# Designing a Minibinder Against a Zinc Ribbon Protein

The target is a zinc ribbon domain-containing protein from Desulfarculaceae, or possibly one domain of it. Its site combines one face of a helix with neighbouring lysine-rich strands and loops.

Target sequence: MQQAQIQTGKKVALRVGQDDASKLRENTQDFFNALRGKTVKPDDQVLFGDVLLWVEATKPKGVVAIGRDTKVKVAISKKELRQSCPSCGQAQDEHRRECAGCGADLQVVSL

Starting 68-residue minibinder: SPPPNADPAAFAAEDKDGNEYLLFYPGGVSAAKIESIKAKVARMKSDKNFKAKLDRIMDGGDDDADLN

This is the structural model for those sequences.
């Protein structure tokens, strides 16, 4: 898909595991600078260095670009986040580009 | 070292159960709006609908009538 016609998001909601949250807090400016300009959609998985985040929702729903005015909320989960396969739903034990169970592309957005 | 930046605003919110959220306003937000948001978050800390109300505050502050 070409990048034309992608709307700038008004809001993006992400989730991060509690053990990774301190890295995010310590690197807030770098995180957001790396995130700006990226295109995301619900259920995308985002890697900022070692930090895994999951895109829970976008407003408007669907594929959005993260712009200067995009508000970002990161919910800190008390459980460790694992990549989940969008095709079969299998959780991954470590960071992967392809699902260990079915081989599907995990569509990771690397920052 | 990061460059000086007057634009981005980031702060944390926490409910009574210790659920934490990091809020990012990459284009910045006025000091008055930040204080309004912080006051709303503090008043709703014990609310069972904390997450939903936090989302509404980020969407445009539909609770502006609670200013003192």
């Amino acid at each position: 898909m070409q990048q034309a016609q992608i709307q700038t998001g008004k809001k993006v909601a992400l989730r991060v595991g509690q053990d990774d949250a301190s890295k995010l807090r310590e690197n807030t400016q770098d995180f957001f600078n790396a995130l700006r300009g990226k295109t995301v959609k619900p259920d995308d998985q985002v890697l900022f260095g070692d930090v895994l985040l999951w895109v829970e929702a976008t407003k408007p729903k669907g594929v959005v670009a993260i712009g200067r005015d995009t508000k970002v909320k990161v919910a800190i989960s008390k459980k460790e986040l694992r990549q989940s396969c969008p095709s079969c739903g299998q959780a991954q034990d470590e960071h992967r580009r392809e699902c260990a169970g079915c081989g599907a592309d995990l569509q990771v957005v690397s920052l | 070292s990061p460059p000086p930046n007057a634009d981005p605003a980031a702060f944390a919110a926490e409910d009574k159960d210790g659920n934490e959220y990091l809020l990012f306003y990459p284009g910045g937000v006025s000091a008055a709006k930040i204080e309004s948001i912080k006051a709303k978050v503090a008043r709703m800390k014990s609310d069972k609908n904390f997450k939903a109300k936090l989302d509404r505050i980020m969407d445009g502050g539909d609770d502006d009538a609670d200013l003192n």

Every structure and outcome here is computed, and none has been confirmed by experiment. Each trial makes substitutions in the best binder so far, the incumbent, and these carry forward only if the variant displaces it.

## 1. Leu23 to Gln, Phe24 to Met, Pro26 to Lys

On the binder's second strand, Leu23 touches target Lys73, Phe24 nestles among target Thr28, Phe31, Val72 and Val74, and Pro26 meets target Phe32, Arg68 and Thr70. Is binding weaker or stronger with these substitutions?

Far weaker, by prediction, and no reliable pose emerges. Lost nonpolar packing is a plausible cause, though no single substitution can be blamed.

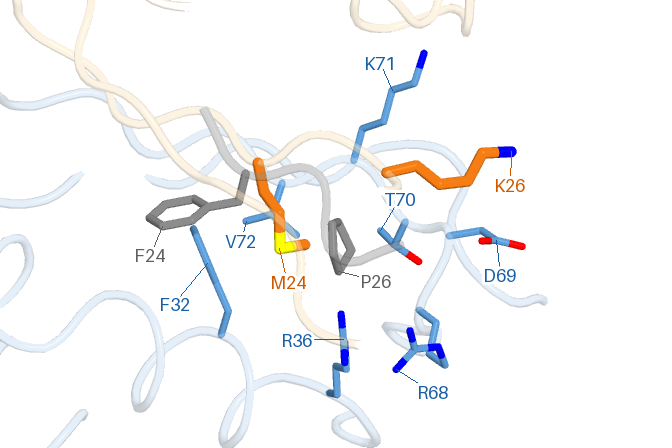
Phe24 to Met and Pro26 to Lys, with old side chains gray, new ones orange, and target residues including Phe32 and Val72 blue. These views use one predicted model apiece and draw its polar contacts as dashes; a bond that most other predictions lack is treated as absent in the text.

## 2. Asn19 to Tyr, Leu23 to Ile, Tyr25 to Leu

Along that strand, Asn19 grazes target Lys78, while Leu23 and Tyr25 rest against target Lys73 and Lys71. How does this variant compare with the incumbent?

It is predicted to bind comparably, so the incumbent stays. Tyr19 and Ile23 keep their predecessors' contacts. Leu25 only brushes target Phe32, and binder Gly27 loses its backbone hydrogen bond to target Arg68, but binder Pro26 picks up target Lys71, perhaps compensating.

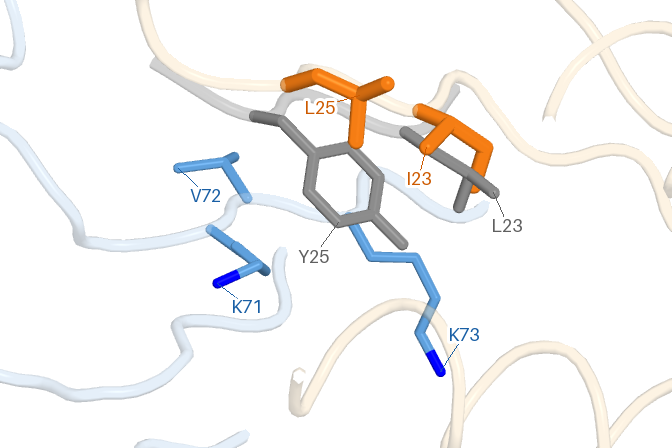
Leu23 to Ile and Tyr25 to Leu, beside target Lys71, Val72 and Lys73.

## 3. Pro8 to Leu, Glu20 to Met, Lys51 to Phe

First-strand Pro8 touches target Gln29, second-strand Glu20 forms a salt bridge with target Arg25, and second-helix Lys51 sits near the like charges of target Arg15 and Lys73. Can you tell whether binding gets worse or better?

Far worse, the prediction says, with no dependable pose. Losing the salt bridge may outweigh any relief from repulsion.

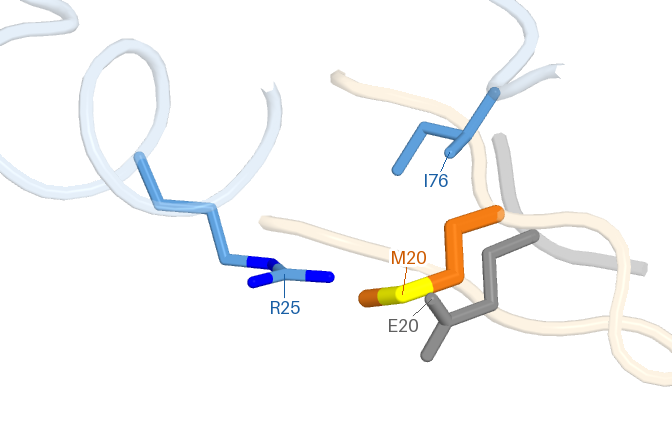
Glu20 to Met, beside target Arg25 and Ile76.

## 4. Tyr25 to Ser

The binder's Tyr25 lies against target Lys71. Weaker or stronger with serine?

Weaker, as modelled. Ser25 makes no lasting contact, and although binder Pro26 gains target Lys71, contacts from binder Tyr21 to target Lys73, Pro26 to target Thr70 and Gly27 to target Arg68 disappear. Since leucine is tolerated in trial 2, bulk here may help seat the strand.

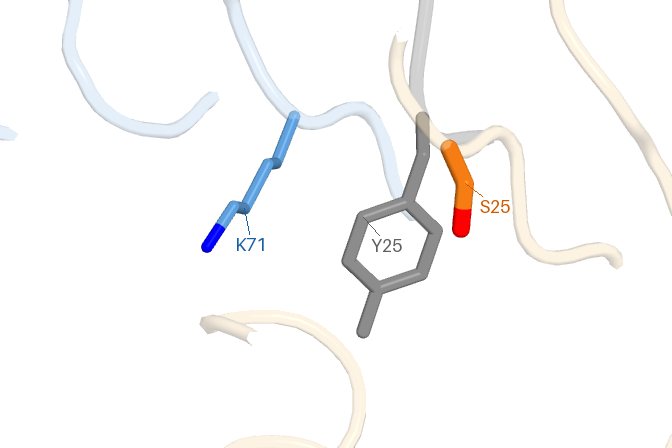
Tyr25 to Ser, beside target Lys71.

## 5. Ala10 to Ser, Tyr21 to Phe, Pro26 to Glu

First-strand Ala10 grazes target Thr28, second-strand Tyr21 covers target Lys73 and Ala75, and Pro26 meets target Phe32. Where does the variant stand against the incumbent?

Its predicted binding is much worse, and its placement is uncertain. A charge beside that phenylalanine may be costly, but the other substitutions could contribute.

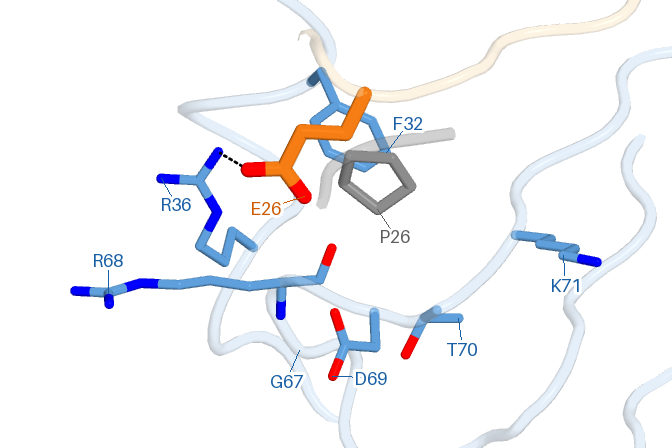
Pro26 to Glu, near target Phe32, Arg36 and Arg68.

## 6. Asp59 to Asn

On the binder's second helix, Asp59 forms salt bridges with target Lys11 and Lys59. Would you expect worse or better binding?

Worse, according to the prediction. Asn59 merely brushes target Lys10, Lys11 and Lys71. Asparagine is similar in size but neutral, so the missing charge is the likely reason.

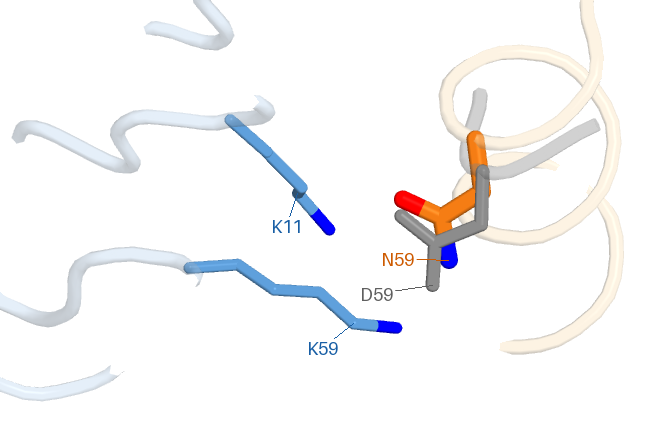
Asp59 to Asn, beside target Lys11 and Lys59.

## 7. Pro8 to Val, Glu20 to Ala, Pro26 to Lys

Binder Pro8 touches target Gln29, Glu20 pairs with target Arg25, and Pro26 meets target Phe32 and Arg68. Weaker or stronger?

Weaker, by computation, without a trustworthy pose. Removing an acid and adding a lysine probably both sit poorly with this positively charged site, though their effects cannot be separated.

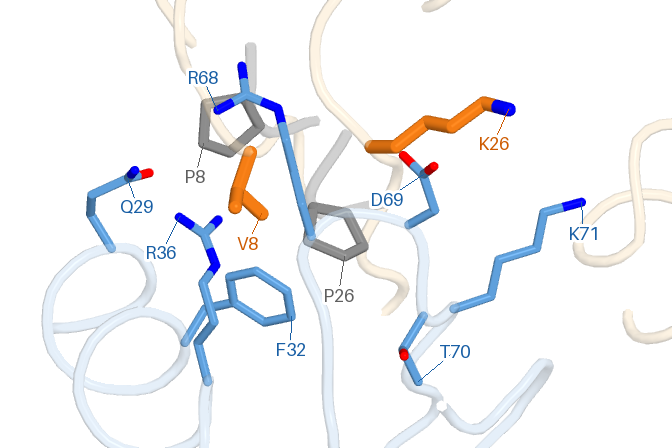
Pro26 to Lys and Pro8 to Val, near target Gln29, Phe32 and Arg68.

## 8. Asp7 to Asn, Leu22 to Asn, Asp59 to Glu

Asp7, in a binder loop, has no stable partner. Second-strand Leu22 fits against target Leu24, Arg25 and Ile76, and Asp59 pairs with target Lys11 and Lys59. How does binding compare after these substitutions?

It is predicted to be worse than the incumbent's, with no settled pose. Polar asparagine in Leu22's largely nonpolar niche is one suspect.

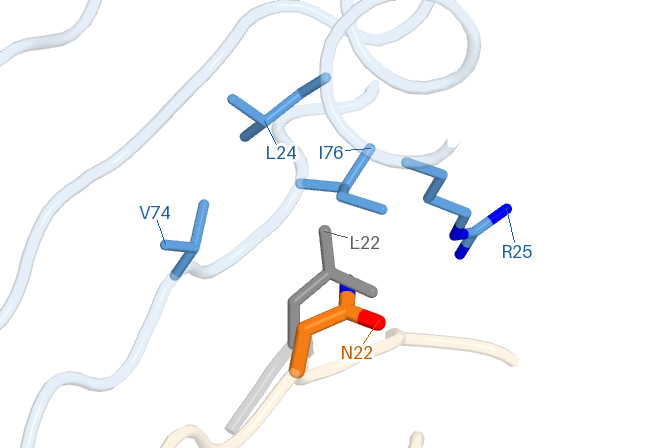
Leu22 to Asn, among target Leu24, Arg25, Val74 and Ile76.

## 9. Pro26 to Ile

Binder Pro26 ends the second strand against target Phe32, Arg68 and Thr70. Can you say whether isoleucine makes binding worse or better?

Most likely neither, as predicted, so proline stays. Ile26 contacts target Phe32 and Val72 and makes a backbone hydrogen bond with target Arg36. Nonpolar contact may matter more here than proline's rigid ring.

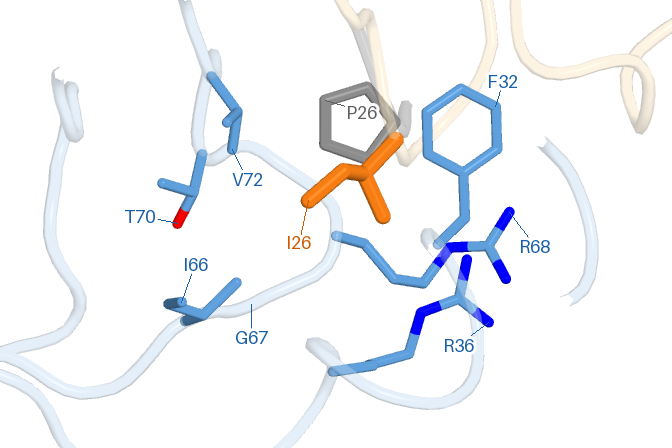
Pro26 to Ile, near target Phe32, Arg36 and Val72.

## 10. Pro8 to Gln, Met58 to Phe, Asp59 to Val

Binder Pro8 touches target Gln29. On the second helix, Met58 lies across target Lys71 and Lys73, and Asp59 pairs with target Lys11 and Lys59. Is this variant weaker or stronger?

Weaker in prediction, and its pose is unresolved. Valine cannot form salt bridges, which echoes trial 6 but may be only part of the cause.

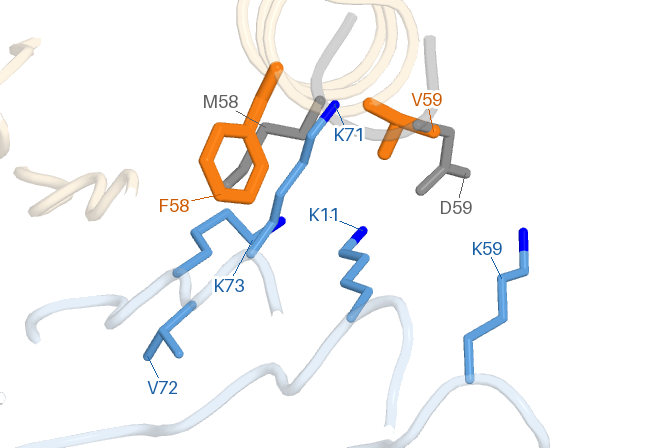
Met58 to Phe and Asp59 to Val, near target Lys11, Lys59, Lys71 and Lys73.

## 11. Tyr21 to Asn

The binder's Tyr21 covers target Lys73 and Ala75. With asparagine there, how does it compare with the incumbent?

It is predicted to bind far worse, with no reliable placement. The broad aromatic ring probably supplies packing that a short amide cannot.

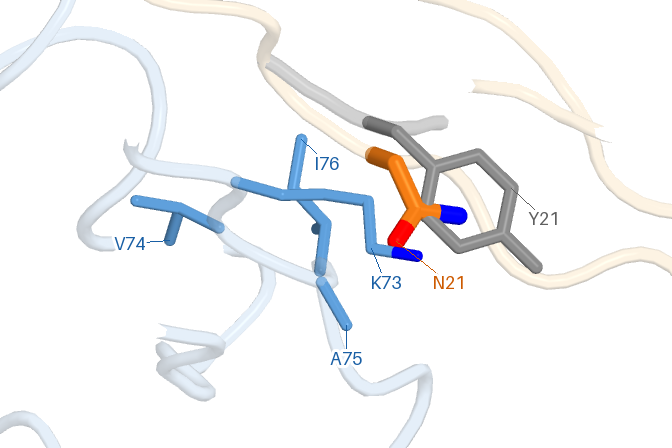
Tyr21 to Asn, beside target Lys73 and Ala75.

## 12. Leu22 to Val

Binder Leu22 reaches target Leu24, Arg25 and Ile76. Does a slightly smaller side chain make binding worse or better?

Worse, the computation suggests. Val22 keeps the backbone hydrogen bond with target Val74 but loses the side-chain packing. This position apparently needs reach as well as nonpolar character.

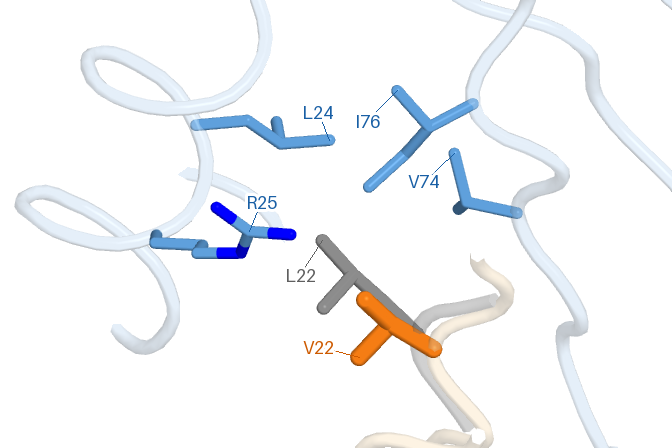
Leu22 to Val, among target Leu24, Arg25, Val74 and Ile76.

## 13. Glu20 to His, Tyr21 to Arg, Leu23 to His

Binder Glu20 pairs with target Arg25, while Tyr21 and Leu23 both lean on target Lys73. Weaker or stronger once they are replaced?

Much weaker, as modelled, with no convincing pose. A lost salt bridge, altered packing and a new positive charge near that lysine could all contribute.

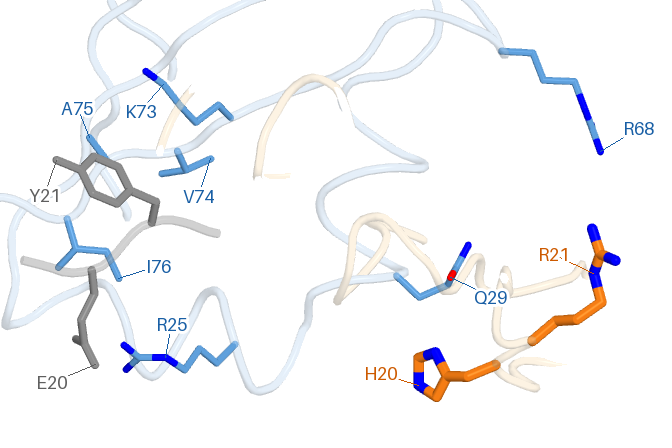
Glu20 to His and Tyr21 to Arg, overlaid on the incumbent's pose near target Arg25, Lys73 and Ala75.

## 14. Asp59 to Tyr

Binder Asp59 attracts target Lys11 and Lys59. How does a tyrosine variant measure up to the incumbent?

Its computed binding is worse. Tyr59 rests against target Lys11, but the salt bridges are gone. As with asparagine, lost charge seems responsible, and packing does not make up for it.

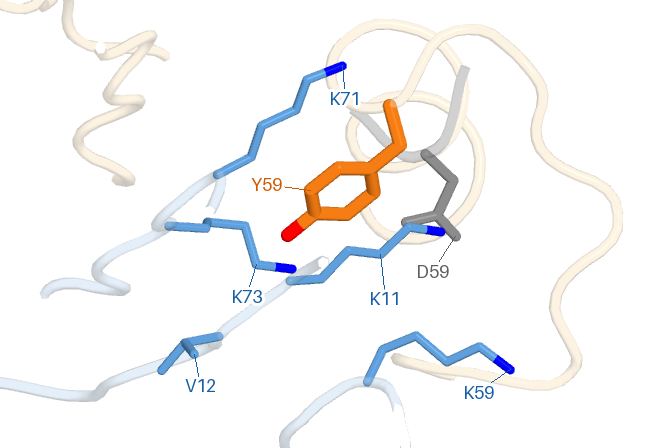
Asp59 to Tyr, near target Lys11 and Lys59.

## 15. Pro8 to Leu

On the binder's first strand, Pro8 touches target Gln29. Can you tell whether leucine makes binding worse or better?

Better, by prediction, and this variant becomes the incumbent. Leu8 spreads across target Thr28, Gln29 and Phe32, probably burying more of the helix. Binder Pro26 and Asp59 gain packing against target Lys71 and Lys59 respectively, while Gly27 loses its bond to target Arg68. Trial 3's setback therefore likely involves its other substitutions.

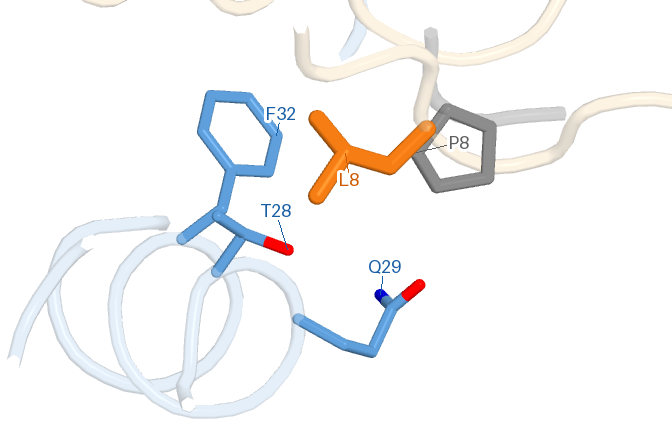
Pro8 to Leu, beside target Thr28, Gln29 and Phe32.

## 16. Pro3 to Asp, Ala6 to Ile, Val41 to Ile

The binder's loop residues Pro3 and Ala6 and its first-helix Val41 make no sustained contact with the target. Weaker or stronger with these substitutions?

Stronger, as computed, and all three join Leu8 in the new incumbent. None makes lasting contact, and binder Met58 loses its packing against target Lys73, so the contacts do not explain the gain.

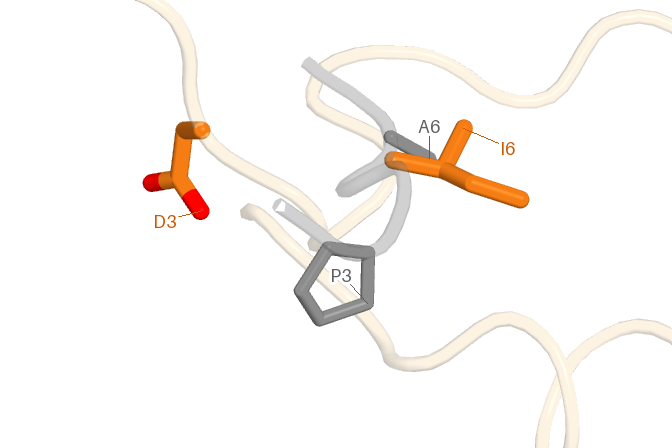
Ala6 to Ile and Pro3 to Asp, with no target residue near enough to draw.

## 17. Asp7 to Glu, Leu8 to Tyr, Glu20 to Asp

In this incumbent, Asp7 forms a salt bridge with target Arg68, Leu8 touches target Gln29 and Phe32, and Glu20 pairs with target Arg25. How does the variant compare?

It is predicted to bind far worse. Glu7 only grazes target Arg36, Tyr8 retains just target Phe32, and Asp20 holds target Ile76 but loses the salt bridge. Binder Pro26 also leaves target Phe32 and Arg68. The charges are unchanged, so side-chain length and shape probably matter.

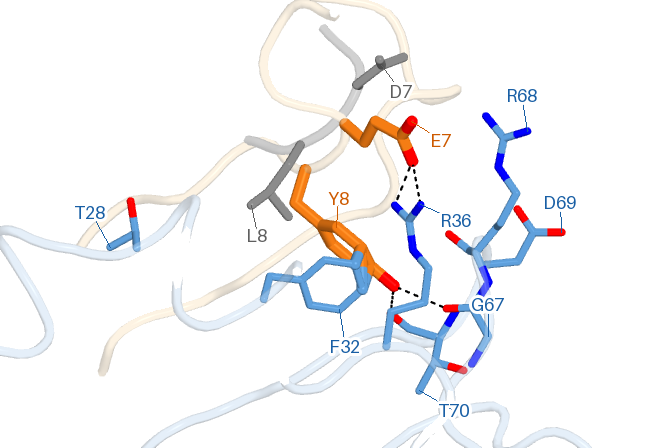
Leu8 to Tyr and Asp7 to Glu, near target Phe32, Arg36 and Arg68.

## 18. Ala10 to Asp, Leu23 to Asn, Asp59 to Leu

Binder Ala10 now sits against target Thr28, Leu23 touches target Lys73, and Asp59 engages target Lys10, Lys11 and Lys59. Would you say binding gets worse or better?

Far worse, in prediction, with no dependable pose. Polar groups replace packing residues while a useful charge disappears, and any of these changes could be responsible.

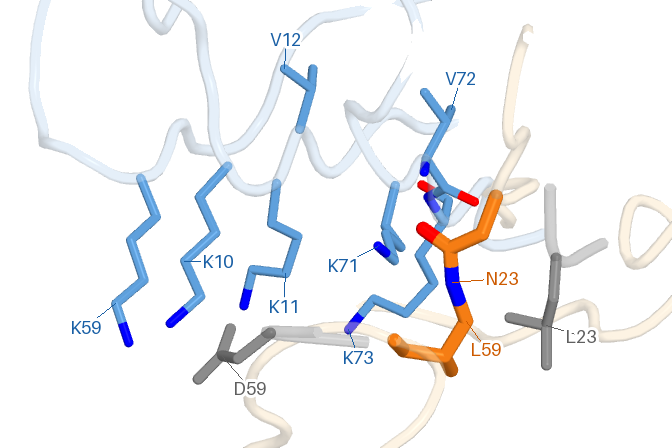
Asp59 to Leu and Leu23 to Asn, overlaid on the incumbent's pose near target Lys11, Lys59 and Lys73.

## What does this target want?

The best design carries Pro3 to Asp, Ala6 to Ile, Pro8 to Leu and Val41 to Ile. It has a confidently modelled interface and is predicted to bind far better than the start.

Final sequence: SPDPNIDLAAFAAEDKDGNEYLLFYPGGVSAAKIESIKAKIARMKSDKNFKAKLDRIMDGGDDDADLN

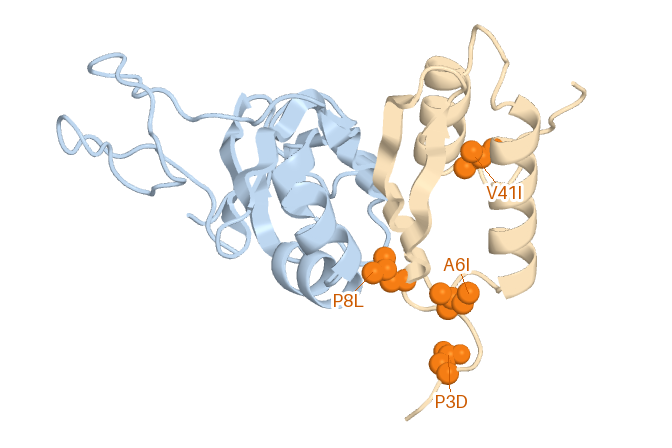
The final complex, with the target pale blue, the binder pale orange and side chains that differ from the start as orange spheres.

The predictions favor a binder strand whose Glu20, Leu22 and Phe24 pair backbone to backbone with target Ile76, Val74 and Val72. Along it, they favor an aromatic ring at 21, leucine's reach at 22, bulk at 25, and nonpolar residues at 23 and 26, where isoleucine is tolerated. Binder Phe24 packs between the target's helix and strand, though it is never substituted alone. Nearby, leucine at binder position 8 suits the helix around target Phe32.

They also favor well-placed acids, most clearly binder Asp59 against target Lys11 and Lys59. Binder Asp7, Glu20 and Asp55 pair with target Arg68, Arg25 and Lys73 respectively, although no trial isolates them. The predictions argue against neutralizing position 59, shrinking 21, 22 or 25, and, less certainly, replacing Glu20 or putting a charge at 26.